Nanobody variants against a PadR family transcriptional regulator

This site on a PadR family transcriptional regulator from Bacillota posed a problem of mixed chemistry. Its largely helical surface placed leucine, isoleucine and phenylalanine side chains close to glutamates and aspartates. A binder had to cover the greasy groups, which favor burial, without stranding the charged ones away from water or a polar partner.

The target sequence was: MQLSQFPQFEIIILHLLKQQDFSGEHIYQILNKHFQIIEGDILISLFFLQDTHLISSYSLENIVFYHIEDPGLVRYTTLKREYQNIHQSMEALFQNEKTKIQ

The starting nanobody was: QVQLVESGGGLVQAGGSLRLSCAASGRTSSIVILAWFRRAPGKEREFVAAIFVSSGRTYYTDSVKGRFTISRDHAKNTVSLQMNSLRPEDTAVYYCAAVHYNFGSWDLRASWGQGTRVTVSA

Predicted starting complex, target first:
């Protein structure tokens, strides 16, 4: 069970779609470049984002594309802030650890 | 077409357990994910748990981790949700979902059951 996968893929997919619409294949290729994933890892994220109305899909020339909706933009902002808070906390802890080593 | 039939809902006291079942029948060969969603009174439908048909990989929403277990009987195309340590906030109609996908298409479609009601009393 990979409990952290949903927040990580959710924020990344919303980030990509904030920039432009992408096909499922484009999203997969981008994520696979940075992570070792299979198609299934993305499918569950796309399904949940679509079912919750954060993204939508459409077909153009028999290729399915995804589009971020306004609720998805709001969700992305929240997720990004939470991630940045965790990152800042970790950096503060790492610096404290370093400055106390003598 | 795929038909999904949920069962196992009911009334239970907080701290109790229930086991939900969902039987899938019909054209099941394209199903890649079996999942449970729920809708509490006055709220939107939310994800609970999912299992990938081929790998058995599972996913859970944070509020149910460690309490709920999704499992699948491969031979019968049946998915179950074992719900332990139930809380009043778990009160909802629970829906089975089947996600259809042909690899490479990136076209995701869902079939939904009619739901089974779970009520958790204080």
């Amino acid at each position: 069970m990979q409990l952290s996968q949903f927040p990580q893929f959710e924020i990344i997919i919303l980030h990509l779609l904030k920039q432009q619409d992408f096909s499922g294949e484009h999203i997969y290729q981008i994520l696979n470049k940075h992570f070792q994933i299979i198609e299934g890892d993305i499918l569950i994220s796309l399904f949940f984002l679509q079912d919750t109305h954060l993204i939508s899909s459409y077909s153009l020339e028999n290729i399915v594309f995804y589009h971020i909706e306004d609720p998805g933009l709001v969700r992305y902002t929240t997720l990004k802030r939470e991630y940045q808070n965790i990152h800042q906390s970790m950096e503060a802890l790492f610096q404290n650890e370093k400055t106390k080593i003598q | 077409q795929v038909q999904l039939v949920e069962s196992g809902g009911g009334l239970v006291q907080a701290g109790g357990s229930l086991r939900l079942s969902c039987a899938a029948s019909g054209r099941t060969s394209s199903i890649v994910i079996l999942a449970w969603f729920r809708r509490a009174p006055g709220k939107e439908r939310e994800f609970v748990a999912a299992i990938f048909v081929s790998s058995g990989r599972t996913y859970y929403t944070d509020s149910v981790k460690g309490r709920f277990t999704i499992s699948r009987d491969h031979a019968k195309n049946t998915v179950s949700l074992q719900m332990n340590s139930l809380r009043p906030e778990d009160t909802a109609v629970y829906y089975c979902a089947a996600v259809h996908y042909n690899f490479g298409s990136w076209d995701l479609r869902a079939s939904w059951g009619q739901g089974t009601r779970v009520t958790v009393s204080a």

All structures and outcomes here were computed by modelling the complex, and none was confirmed by experiment. Residues are numbered sequentially along each chain, without an antibody numbering scheme. Every mutation was made in the binder, on the best design up to that point, called the parent sequence.

The first variant changed tyrosine 101 and leucine 108, both in CDR3, to tryptophan. Tyr101 had hydrogen bonded to target Glu39 and touched Leu43, while Leu108 had rested against target Leu43, Leu46 and Phe47. Predicted affinity was lower. The variant could not be placed reliably on the target. Two bulky indoles may have crowded the area around target Leu43, though neither could be blamed individually.

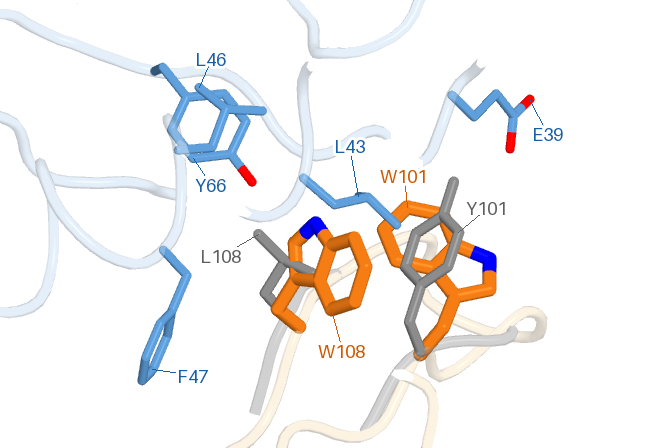
Tryptophans at binder positions 101 and 108 are overlaid on the parent pose near target Glu39, Leu43, Leu46 and Phe47, with old side chains gray, new ones orange and target residues blue. Each close-up shows one of several predicted models, with close polar atoms joined by dashes; the discussion ignores those that don't recur across predictions.

In CDR2, phenylalanine 52 to tyrosine was paired with tyrosine 59 to lysine. Phe52 had lain over target Gly40, and Tyr59 against target Phe6 and Ile44. This variant was expected to be a weaker binder. Its binding geometry was uncertain, but both mutations brought more polar groups to positions facing nonpolar surface, which could have made burial costly.

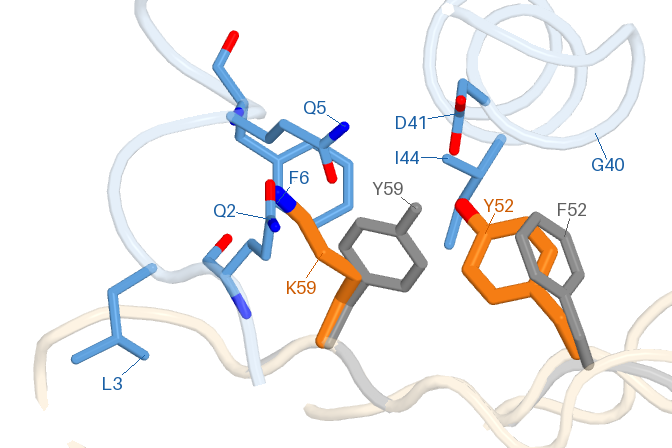
Tyrosine 52 and lysine 59 of the variant are superimposed on the parent pose beside target Phe6, Gly40, Asp41 and Ile44.

The same rings, facing target Gly40, Phe6 and Ile44, were then mutated differently: phenylalanine 52 to threonine and tyrosine 59 to alanine. Predicted affinity was again lower than for the parent sequence. No dependable complex emerged. Shortening both side chains plausibly left too little to cover this patch.

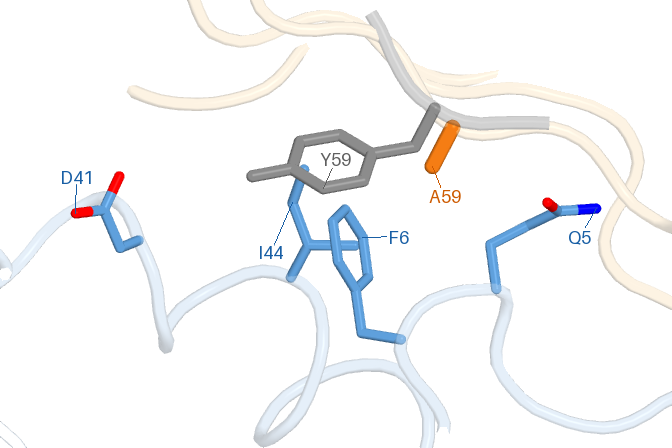
The tyrosine 59 to alanine mutation is shown with target Gln5, Phe6, Asp41 and Ile44.

Glycine 104 to alanine altered a CDR3 residue that had only grazed target Glu39. The result was expected to bind more weakly, and its position on the target was unresolved. Glycine can adopt backbone angles that other residues disfavor, so the added methyl may have disturbed the shape of the loop, or simply lacked room.

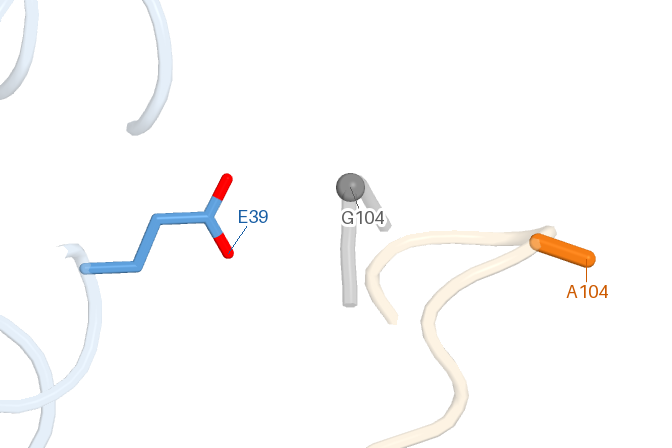
Glycine 104 to alanine is drawn on the parent pose next to target Glu39.

Another variant combined phenylalanine 52 to threonine with tryptophan 106 to glutamine. Phe52 had touched target Gly40. Trp106, in CDR3, had nestled among target Gly24, Glu25, Tyr28, Glu39, Ile42, Leu43 and Leu46, with a hydrogen bond to Glu25 and a backbone hydrogen bond to Tyr66. Predicted affinity fell, and the new contacts could not be trusted. Glutamine can donate a hydrogen bond but lacks the broad face of an indole, a likely cost that could not be separated from the change at 52.

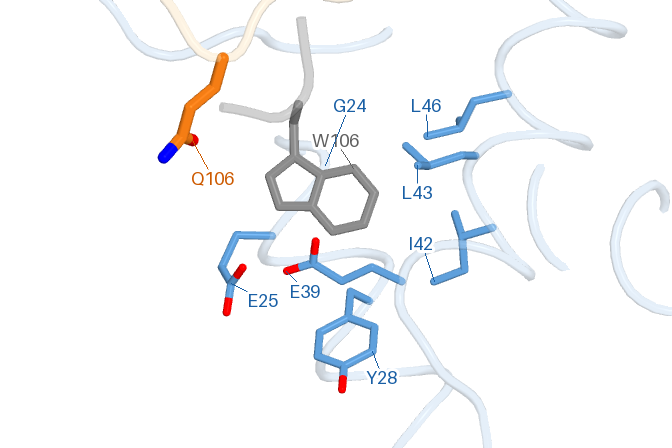
Tryptophan 106 to glutamine is overlaid on the parent pose among target Glu25, Tyr28, Glu39 and Leu43.

Phenylalanine 52 to glutamine with tryptophan 106 to histidine altered the same contacts, at target Gly40 and in the pocket around target Tyr28 and Leu43. This too was expected to be a weaker binder, and the starting design remained the parent sequence. No clear binding mode was found. Histidine is aromatic but may have been too small and polar for the pocket, and glutamine at 52 may have added to the loss.

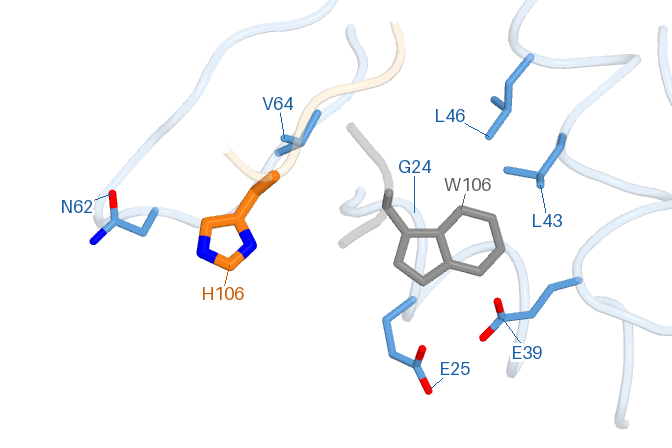
Tryptophan 106 to histidine is set on the parent pose near target Glu25, Glu39, Leu43 and Leu46.

Phenylalanine 52 to leucine changed only the residue over target Gly40. Predicted affinity was higher, and this variant became the parent sequence. Leu52 touched target Ile44 as well as Gly40. Elsewhere, binder Phe47 lost contact with target Phe6, and binder Ala110 with target Phe47. A branched aliphatic side chain probably fitted this turn of the helix better than a flat ring, while keeping the contact nonpolar.

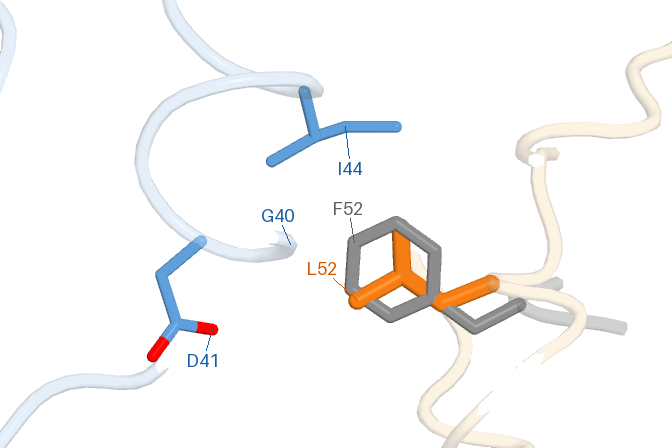
Phenylalanine 52 to leucine is shown against target Gly40, Asp41 and Ile44.

With Leu52 in place, arginine 57 to methionine was combined with tyrosine 59 to glutamate in CDR2. Arg57 had formed a salt bridge with target Asp41, and in this parent Tyr59 hydrogen bonded to the same aspartate and touched target Ile44. The variant was expected to be a weaker binder. Met57 lay against target Ile44, and Glu59 against target Phe6 and Ile44. Packing thus survived, but the aspartate lost both partners and gained a like charge nearby, which probably explained the decline.

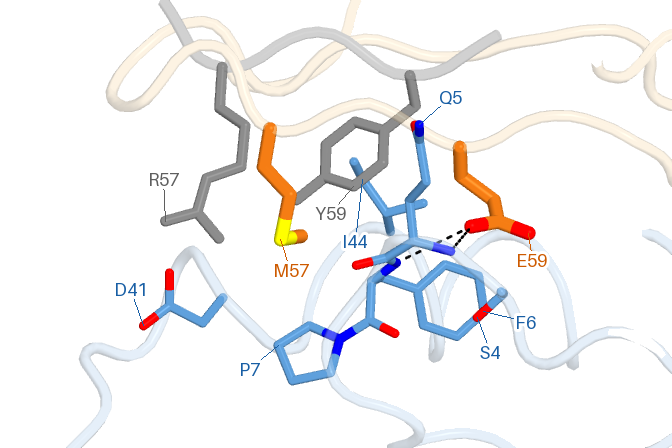
Arginine 57 to methionine and tyrosine 59 to glutamate appear with target Phe6, Asp41 and Ile44.

Leucine 52 to phenylalanine came next, together with aspartate 107 to serine in CDR3. Leu52 had covered target Gly40 and Ile44, and Asp107 had leaned on target Val64. Predicted affinity was much lower, with no reliable arrangement of the two chains. Restoring phenylalanine undid the earlier gain, but the size of the drop suggested that serine at 107 carried a cost too.

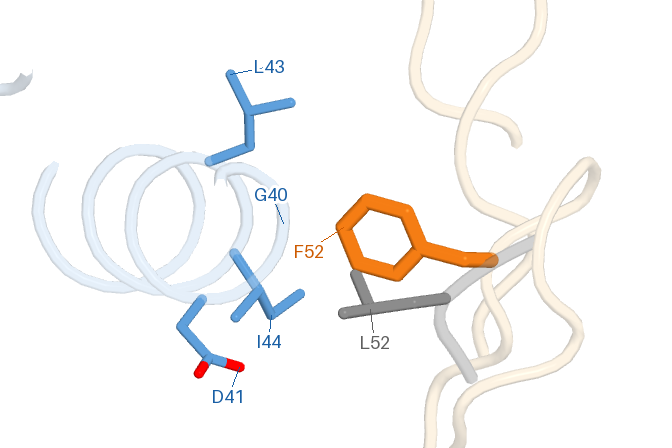
Leucine 52 to phenylalanine is shown beside target Gly40, Asp41, Leu43 and Ile44.

Aspartate 107 to phenylalanine, made alone, put a hydrophobic ring at the position touching target Val64. This variant was expected to be a far weaker binder, and it could not be positioned with confidence. The original contact with a valine did not explain a preference for aspartate. The ring may have been too large, or the carboxylate may have helped organize CDR3, which would also fit the serine result.

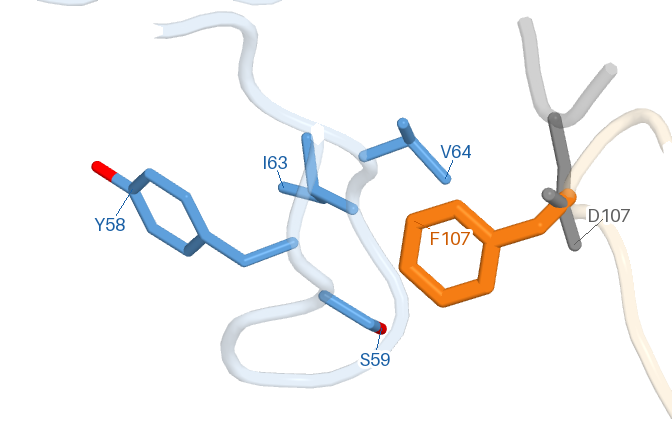
Aspartate 107 to phenylalanine is superimposed on the parent pose near target Tyr58, Ser59, Ile63 and Val64.

Also in CDR3, phenylalanine 103 to arginine was paired with leucine 108 to isoleucine. Phe103 had rested on target Glu39, and Leu108 on target Leu43, Leu46 and Phe47. Predicted affinity rose, and both mutations were carried forward. Arg103 formed a salt bridge with target Glu39, while Ile108 kept the neighbors of the leucine. Binder Phe47, Ala50 and Tyr59 gained contacts with target Phe6, Ile44 and Gln8, respectively, and binder Phe37 lost one with target Asp51. The new charge pair was the most plausible cause, although it was never tested alone.

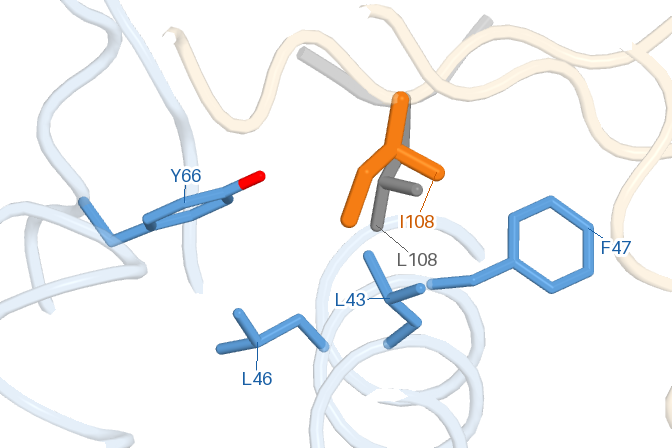
Leucine 108 to isoleucine is shown with target Leu43, Leu46, Phe47 and Tyr66.

Serine 105 to methionine and tryptophan 106 to isoleucine changed adjacent CDR3 residues. Ser105 had shared a backbone-to-backbone hydrogen bond with target Val64, and Trp106 had occupied the pocket lined by target Glu25, Tyr28 and Leu43. Predicted affinity was far lower, and the modelled complex was too uncertain to interpret. Isoleucine is hydrophobic but probably could not replace the reach of the indole, while methionine may have unsettled the neighboring backbone pairing.

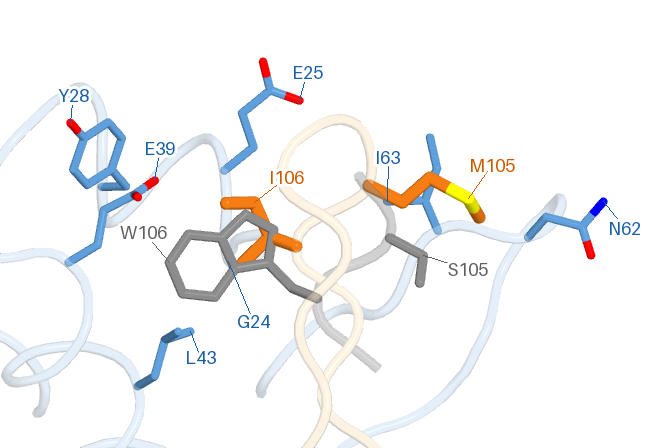
Serine 105 to methionine and tryptophan 106 to isoleucine appear near target Glu25, Tyr28, Leu43 and Asn62.

Arginine 57 to serine with serine 105 to threonine involved the salt bridge to target Asp41 and the backbone bond to target Val64. The variant was expected to bind more weakly than the parent sequence. Thr105 kept the backbone bond and touched target Asn62, whereas Ser57 made no lasting contact. Binder Ala50 and Tyr59 also parted from target Ile44 and Gln8, respectively. The missing salt bridge seemed the likelier cause, though a cost from threonine was not excluded.

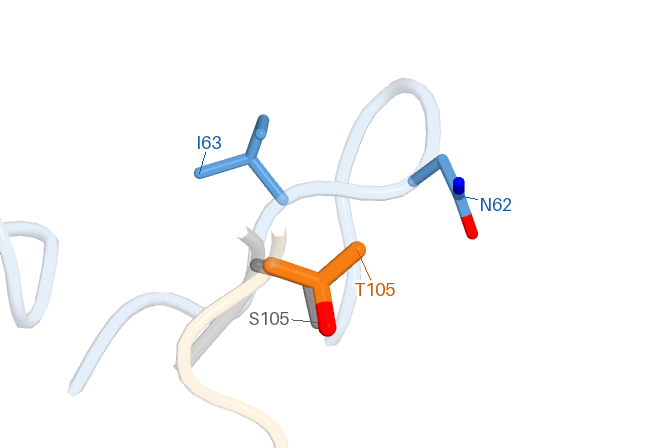
Serine 105 to threonine is shown beside target Asn62 and Ile63.

Tyrosine 101 to phenylalanine was combined with isoleucine 108 to leucine. In this parent, Tyr101 touched target Leu43 without its earlier hydrogen bond to Glu39, and Ile108 touched target Leu43, Leu46 and Phe47. The variant was expected to be a stronger binder and became the parent sequence. Phe101 and Leu108 each contacted only target Leu43. Binder Phe37 regained target Asp51, but Trp106 lost its hydrogen bond to target Glu25, and binder Ala50 and Tyr59 lost target Ile44 and Gln8. These contacts did not account for the gain. Removing a hydroxyl with no target partner may have eased burial, but the two mutations were not separated.

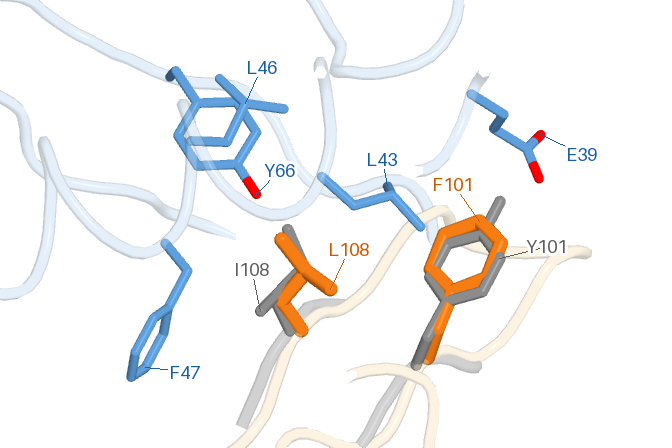
Tyrosine 101 to phenylalanine and isoleucine 108 to leucine are shown with target Glu39, Leu43, Leu46 and Phe47.

Leucine 52 to threonine was then joined by tryptophan 106 to asparagine. Leu52 had met target Gly40 and Ile44, and Trp106 had lain against target Gly24, Glu25, Tyr28, Glu39 and Leu43. Predicted affinity was much lower. No credible placement was obtained, but small polar residues presumably gave up buried surface at both sites.

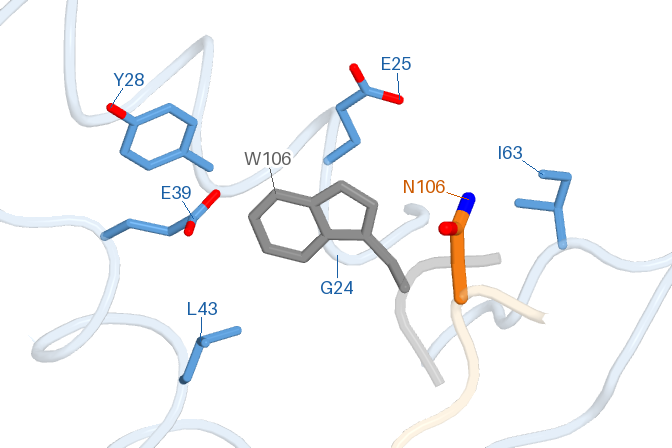
Tryptophan 106 to asparagine is drawn on the parent pose among target Glu25, Tyr28, Glu39 and Leu43.

Arginine 57 to serine was also tried with phenylalanine 101 to leucine. Arg57 had paired with target Asp41, and Phe101 had touched target Leu43. This variant was expected to be a much weaker binder. Ser57 again found no stable partner, although Leu101 still reached target Leu43 and binder Trp106 picked up target Ile42 and Leu46. The drop exceeded that of the other Ser57 variant, hinting that the ring at 101 mattered, though the parent and companion mutation both differed.

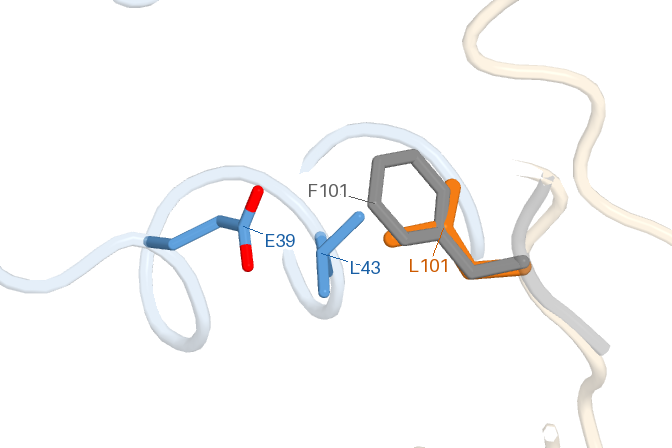
Phenylalanine 101 to leucine is shown next to target Glu39 and Leu43.

Leucine 52 to valine and valine 99 to alanine shortened two nonpolar side chains. Leu52 had spanned target Gly40 and Ile44, and Val99, in CDR3, had touched target Phe47. Predicted affinity was lower, and the parent sequence was kept. Val52 reached only target Gly40, while Ala99 still touched target Phe47. Looser packing at either site could have explained the result.

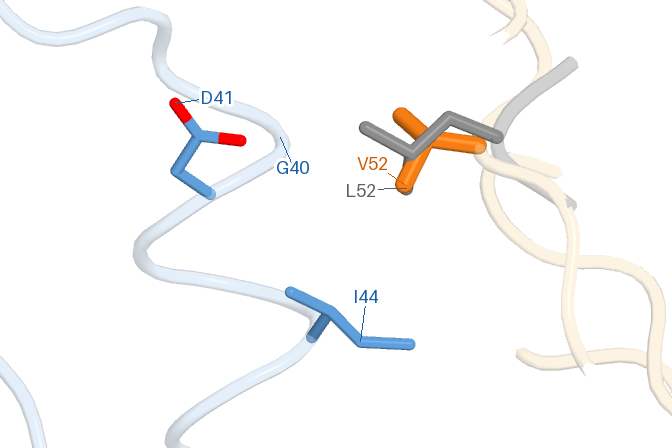
Leucine 52 to valine is shown against target Gly40, Asp41 and Ile44.

The best design overall carried phenylalanine 52 to leucine, tyrosine 101 to phenylalanine and phenylalanine 103 to arginine, with position 108 back at leucine. It was expected to be a far stronger binder than the starting nanobody, although confidence in its modelled interface was only moderate.

Its sequence was: QVQLVESGGGLVQAGGSLRLSCAASGRTSSIVILAWFRRAPGKEREFVAAILVSSGRTYYTDSVKGRFTISRDHAKNTVSLQMNSLRPEDTAVYYCAAVHFNRGSWDLRASWGQGTRVTVSA

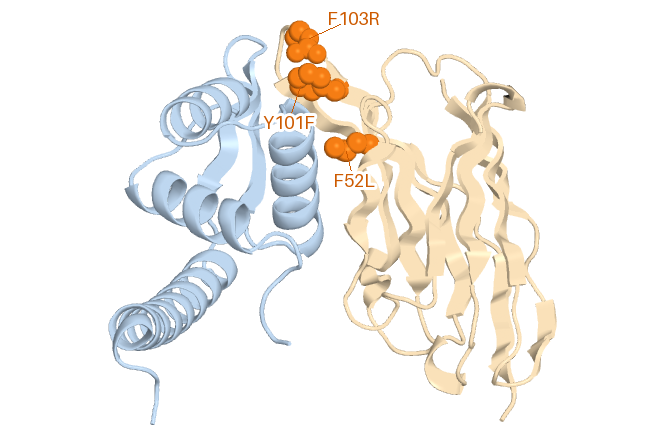
The whole final complex is shown with the target pale blue, the binder pale orange and the side chains that differ from the start as orange spheres.

Taken together, the predictions favored well-fitted nonpolar side chains along the target helix and positive charges opposite its acids. The nonpolar set comprised leucine at binder position 52 over target Gly40 and Ile44, phenylalanine at 101 and leucine at 108 on target Leu43, and valine at 99 on target Phe47. Among these, only the benefit of Leu52 was isolated, and isoleucine also appeared acceptable at 108. Binder Trp106 made the broadest contact, and every variant lacking it had lower predicted affinity, though each carried a second mutation. Binder Arg103, Arg57 and framework Arg45 paired with target Glu39, Asp41 and Asp51, respectively. Binder Tyr59 supplied both packing and a hydrogen bond to target Asp41, and the backbone of Ser105 paired with target Val64.

The predictions also favored keeping binder Gly104 and Asp107, despite their modest contacts. They ran against variants that shrank Trp106, removed the charge at 57, replaced Tyr59, put short or polar residues at 52, or placed tryptophans at both 101 and 108.